Side-chain swaps in an antibody Fv against an FtsK gamma domain-containing protein

The starting design was an antibody Fv, a heavy-chain variable domain (HC) paired with a light-chain one (LC). It had no well-defined resting place on its target, an FtsK gamma domain-containing protein from the Bacillus cereus group. Every structure and binding effect described here, however believable, was computed and not measured.

Target sequence: MGDEFNDVRKINEDMNRLYKFAKQEVIEQQVASVSFLQRKFWIGYIMAYEMMGKIKRTIEETLSEMVQ

Starting design: VH: QVQLQQSGAELVKPGASVKISCKASGYTFTDYDMNWVKQRPGKGLEWIGQIHPKDGETNYNGKFKGKATLTADKSSSTAYMQFSSLTSEDSAVYFCARTSYYGFLPLDYWGQGTTLTVSS VL: DIQMTQTTSSLSASLGDRVSISCRASQDILSKLNWYQQKPDGTVKLLIHYTYILQSGVPSRFSGSGFGTDYSLTITNLEQEDIATYFCQQMYFTPLTFGAGTKLEIK

Residues are numbered sequentially along each chain, without a standard antibody scheme. Binder residues carry the label HC or LC, and all others belong to the target. Each variant was built on the best design so far and compared with it.

1. LC Y50N+L96F was predicted to bind worse than the starting design. The first swap replaced an aromatic ring in CDR-L2 with a small polar amide, and the second put a bulkier ring in place of a leucine in CDR-L3. Neither design could be placed reliably on the target, so no contacts explained the loss, and it could not be assigned to either swap. Both were dropped.

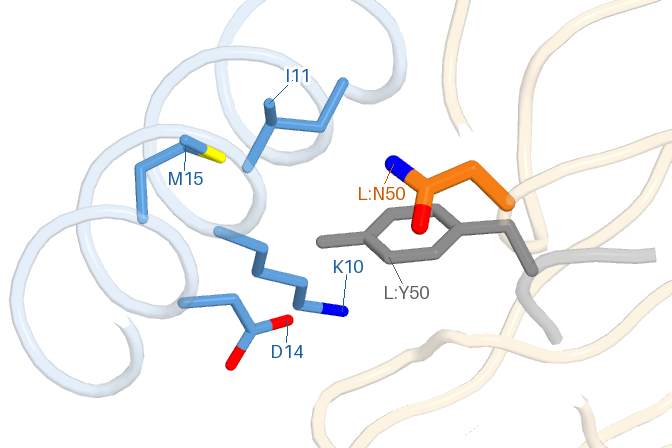
LC Y50N is shown with the old side chain in gray, the new one in orange, and target K10, I11, D14 and M15 in blue. Each close-up shows one of several predicted models, with close polar atoms joined by dashes; some don't hold up in repeat predictions, and the text doesn't count them.

2. With LC L30R, predicted affinity decreased. This CDR-L1 swap exchanged a compact hydrophobic side chain for a long, positively charged one. The binding position remained uncertain, so no particular clash or repulsion could be blamed. The starting design stayed the best so far.

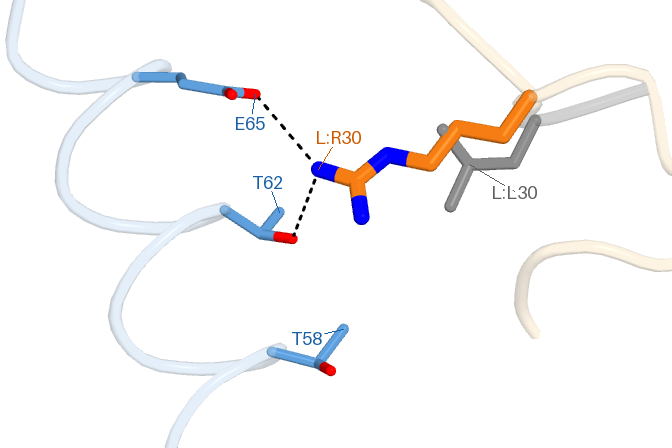
LC L30R is shown near target T58, T62 and E65, with the old binder laid onto the new pose.

3. HC F104Y left predicted binding about the same. The swap added a hydroxyl to an aromatic ring in CDR-H3, offering a possible hydrogen bond without much change in shape. The Fv still found no definite site, and the swap was not kept.

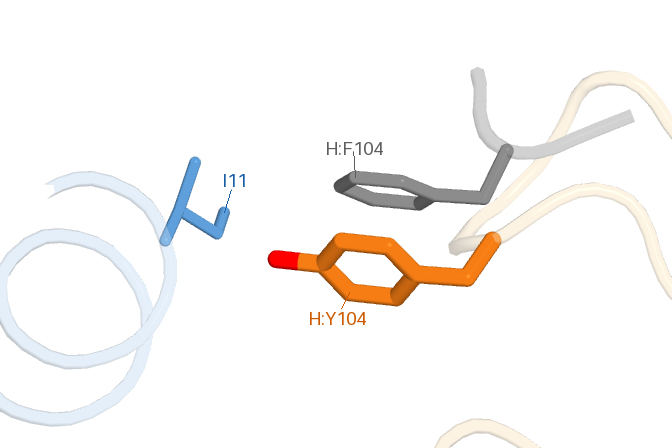
HC F104Y is shown with target I11.

4. Under LC Y50I+Y92D, the modelled interaction got weaker. Two tyrosines were removed, one for a branched hydrocarbon in CDR-L2 and the other for a short acid in CDR-L3. Losing broad aromatic surfaces may have been costly, but without a dependable pose neither that idea nor the share of each swap could be checked. The starting design remained the reference.

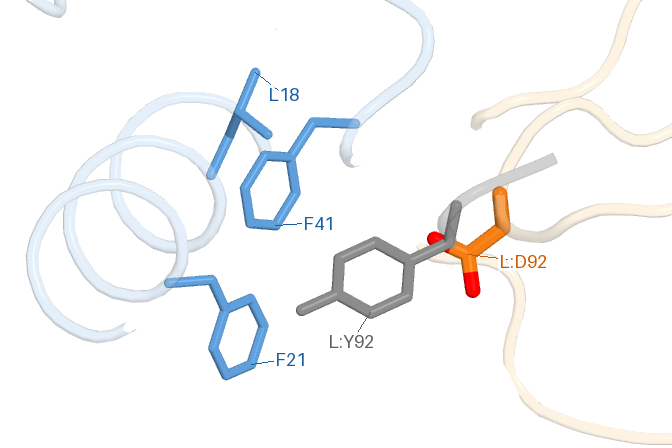
LC Y92D is shown with target L18, F21 and F41.

5. LC L30I+Y92F was predicted to bind far better. Where the starting residues had no assignable partners, the Fv now settled on a defined site. LC I30 in CDR-L1 lay against D14, R17, L18 and F21 along a target helix, while LC F92 in CDR-L3 nestled among target L18, F21 and F41. Those leucine and phenylalanine side chains formed a hydrophobic patch, which plausibly suited a plain ring better than one with a hydroxyl to bury. Isoleucine, which branches closer to the backbone than leucine, may have fitted the helix more closely. The swaps arrived together, so this variant could not divide the credit. Both were carried forward.

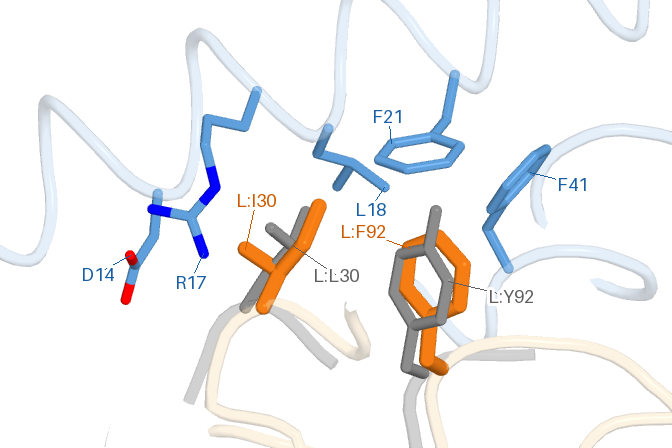
LC L30I+Y92F is shown with target D14, R17, L18, F21 and F41.

6. Predicted affinity increased with LC L96V. This CDR-L3 position touched W42, in a target loop, both as leucine and as valine. Elsewhere, HC N59 lost a hydrogen bond to the backbone of target R39, so the contacts alone did not account for the gain. One possibility was that the shorter side chain gave the large tryptophan more room while preserving hydrophobic contact. That would agree with the weaker prediction in variant 1, although the phenylalanine there came with another swap and an uncertain pose. LC V96 joined the best design so far.

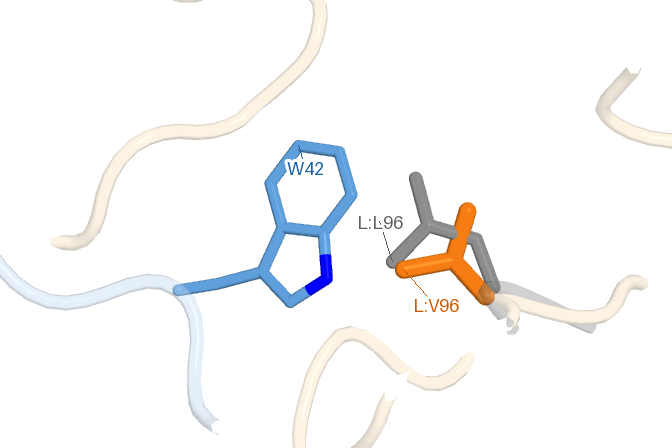
LC L96V is shown with target W42.

7. For HC D108A + LC F92G, predicted binding was far weaker. HC position 108, in CDR-H3, made no lasting contact with the target as either residue. At LC position 92, glycine gave up the ring that had rested on target L18, F21 and F41, and only grazed K40 and F41. Its neighbor LC F93 also lost hold of target E25 and K40. New contacts from HC N35 and HC T99 to target W42, and a backbone hydrogen bond between HC G103 and target G44, did not compensate. Emptying the hydrophobic patch was the likeliest cause, though an indirect effect of HC D108A on its loop could not be excluded. Neither swap was kept.

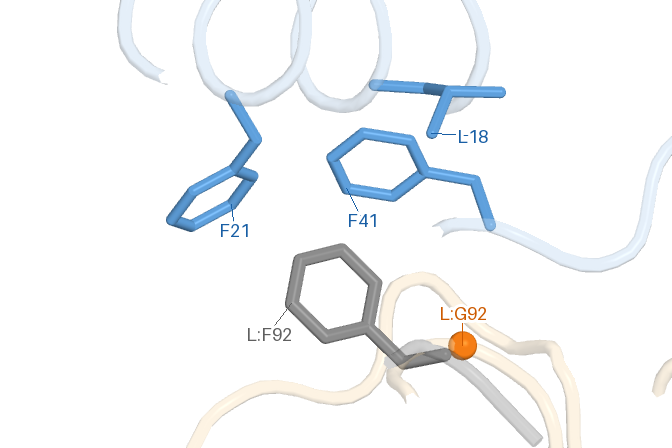
LC F92G is shown with target L18, F21 and F41.

8. LC F93I made little difference to predicted affinity. The CDR-L3 phenylalanine had touched target E25, K40 and F41, and isoleucine kept K40 and F41 while losing E25. This suggested that a medium-sized hydrophobic side chain was enough here and that the reach to E25 added little. The best design so far retained LC F93.

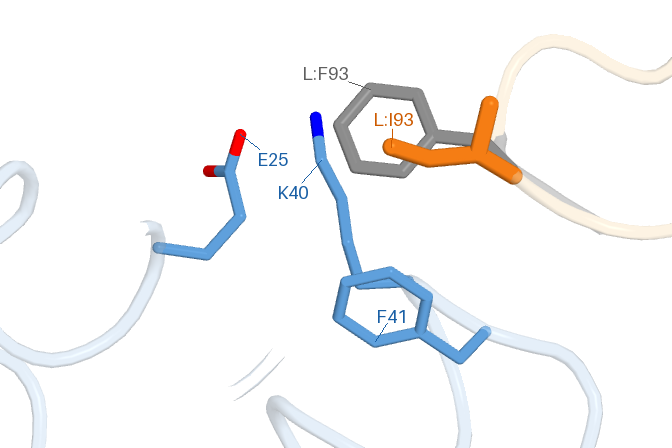
LC F93I is shown with target E25, K40 and F41.

9. The reversal LC I30L was predicted to bind worse. Leucine still met target R17, L18 and F21 but no longer reached D14. Since the two side chains are isomers of similar hydrophobicity, the difference probably lay in how their shapes fitted the helix. This single swap showed that isoleucine contributed in its own right, although it left the contribution of LC Y92F unresolved. LC I30 stayed.

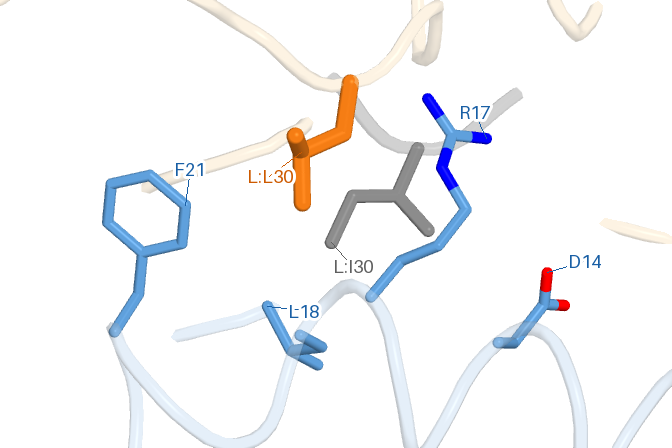
LC I30L is shown with target D14, R17, L18 and F21.

10. The modelled interaction got stronger with LC K32R. The CDR-L1 lysine had only brushed target F41, W42 and I43, whereas arginine hydrogen-bonded to the backbone of F41 and W42. The charge was unchanged, so the gain probably came from the longer reach and multiple donors of the guanidinium group, which suit backbone carbonyls. HC N35 and HC T99 also gained contact with target W42, and HC G103 formed a backbone hydrogen bond with target G44. Those heavy-chain contacts had appeared in variant 7 without rescuing it, making the arginine's own bonds the more persuasive explanation. LC R32 was carried forward.

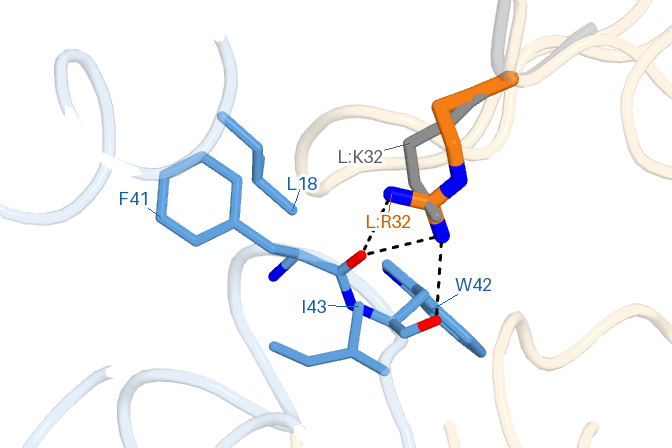
LC K32R is shown with target L18, F41, W42 and I43.

11. HC P106G + LC S31R decreased predicted affinity. In CDR-L1, the serine's hydrogen bond to target K10 gave way to an arginine that lay against K10 and D14 and formed a salt bridge with D14. HC position 106 had no consistent target contact before or after, yet the surrounding interface shifted. HC F104 gained a backbone hydrogen bond with target W42 but left M47, and LC Y52 gained a hydrogen bond to target D7. The links from HC N35 to target W42 and from HC G103 to target G44 disappeared. Replacing rigid proline with flexible glycine may have loosened CDR-H3, though this pair alone could not establish that. Both swaps were set aside.

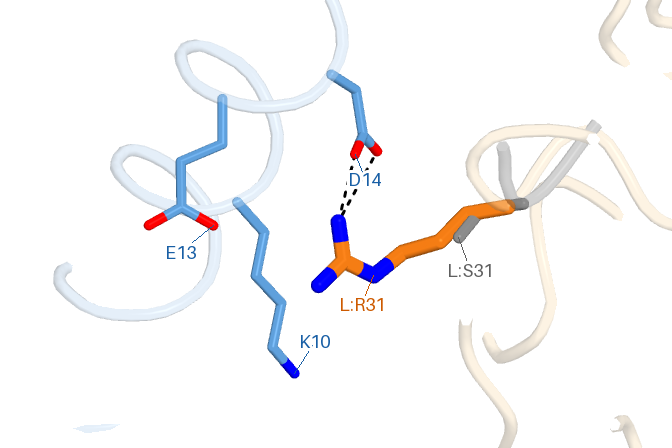
LC S31R is shown with target K10, E13 and D14.

12. With LC M91Y, predicted binding was weaker. Both methionine and tyrosine touched target W42 from CDR-L3, but CDR-H3 lost ground: HC T99 left W42, HC F104 left I43, and HC G103 lost its backbone bond to G44. Hydrogen bonds from HC E57 to target S35 and from HC N59 to the R39 backbone, along with contact between LC Y52 and target D7, did not make up for it. The rigid ring may have crowded the tryptophan and displaced its loop, where methionine could bend to fit. LC M91 was retained.

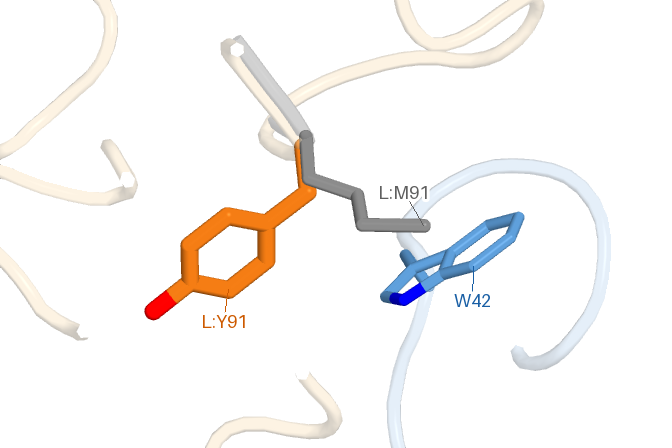
LC M91Y is shown with target W42.

13. LC S31R on its own was predicted to bind about as well as the best design so far. Arginine again traded the hydrogen bond to target K10 for contact with K10 and D14 and a salt bridge to D14. The cost of stripping water from the charges may have offset the new attraction. This neutral result pointed to HC P106G, alone or in combination, as the source of the loss in variant 11. LC S31 stayed in place.

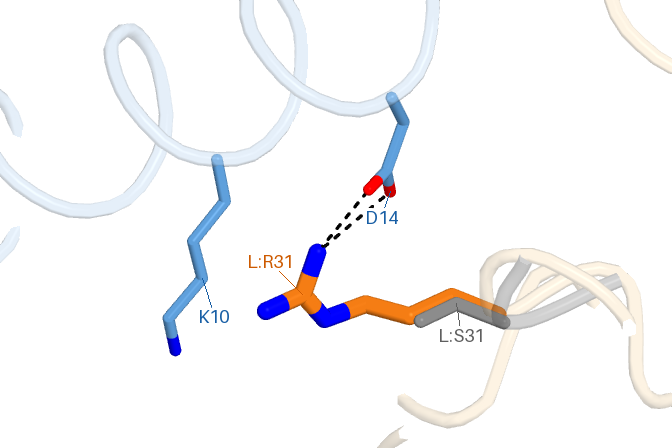
LC S31R is shown with target K10 and D14.

14. Combining LC S31R+F93I left the modelled interaction essentially unchanged. LC R31 made the same contacts with target K10 and D14, including the salt bridge, but also came close to the positive charge of R17. LC I93 again held target K40 and F41 without E25. Meanwhile LC Y52 gained contact with target D7, and LC I30 slipped off D14 and F21. Two individually neutral swaps thus offered no predicted benefit together, and neither was adopted.

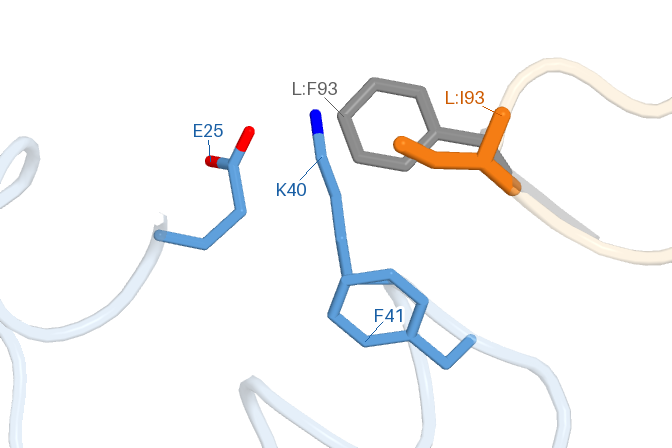
LC F93I is shown with target E25, K40 and F41.

15. After HC L105S, predicted affinity was roughly level. The CDR-H3 leucine had lain along target W42, I43 and G44 and shared a backbone hydrogen bond with W42, whereas serine kept no persistent contact. HC T99 also left target W42, and the bond between HC G103 and target G44 was lost. In exchange, HC E57 hydrogen-bonded to target S35, and HC Y101 met target Q38 through both close contact and a backbone hydrogen bond. These gains may have balanced the losses, suggesting that the heavy chain had more than one workable arrangement. The swap was not kept.

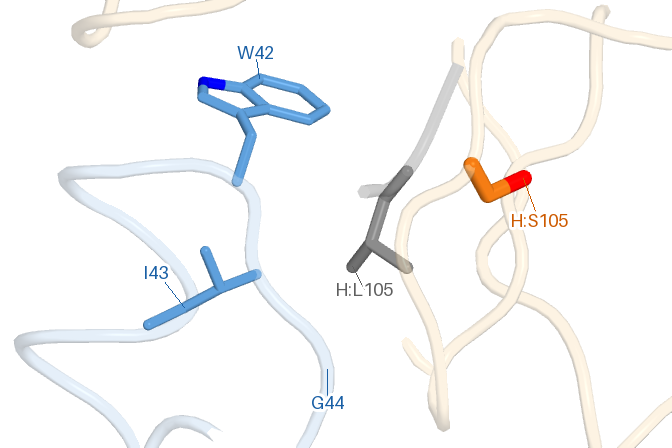
HC L105S is shown with target W42, I43 and G44.

The best design overall was variant 10, which carried LC L30I+K32R+Y92F+L96V and an unchanged heavy chain. It was predicted to bind far better than the starting design, although its modelled interface was only moderately certain.

Final design: VH: QVQLQQSGAELVKPGASVKISCKASGYTFTDYDMNWVKQRPGKGLEWIGQIHPKDGETNYNGKFKGKATLTADKSSSTAYMQFSSLTSEDSAVYFCARTSYYGFLPLDYWGQGTTLTVSS VL: DIQMTQTTSSLSASLGDRVSISCRASQDIISRLNWYQQKPDGTVKLLIHYTYILQSGVPSRFSGSGFGTDYSLTITNLEQEDIATYFCQQMFFTPVTFGAGTKLEIK

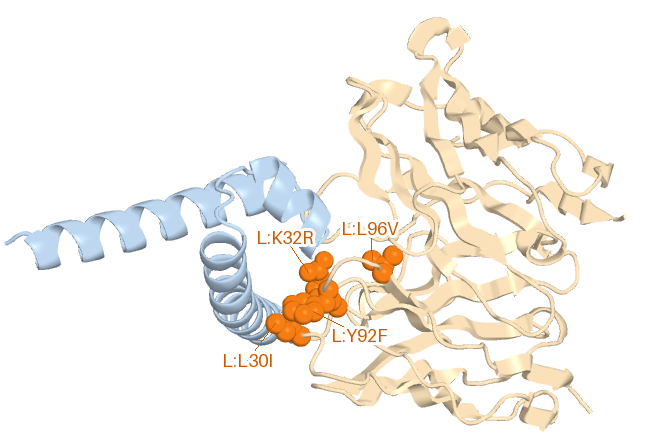
The whole final complex is shown with the target in pale blue, the binder in pale orange, and side chains that differ from the start as orange spheres.

For this target, the predictions favored a binder that covered the hydrophobic patch of L18, F21 and F41 and enclosed the neighboring W42. On the patch side, they favored a nonpolar ring at LC 92, though that position was never changed alone, and isoleucine over leucine at LC 30. Around the tryptophan, they favored small valine at LC 96, flexible methionine at LC 91, and arginine at LC 32 to bond with the target backbone. HC N35, HC W47, HC Q50, HC T99 and LC T94 completed the surroundings of W42, while HC G103, HC F104 and HC L105 lay along the target loop.

Polar contacts lined the site, including salt bridges from LC D28 to target R17 and from HC E57 to target R39, and a hydrogen bond from LC Y50 to target D14. Adding a salt bridge at LC 31 brought no predicted gain, and LC 93 and HC 105 also tolerated the swaps tried. The predictions argued against arginine at LC 30 and a bulky ring at LC 91. On the less direct evidence of paired swaps, they also disfavored glycine or aspartate at LC 92, phenylalanine at LC 96, removing LC Y50, and replacing HC P106 with glycine.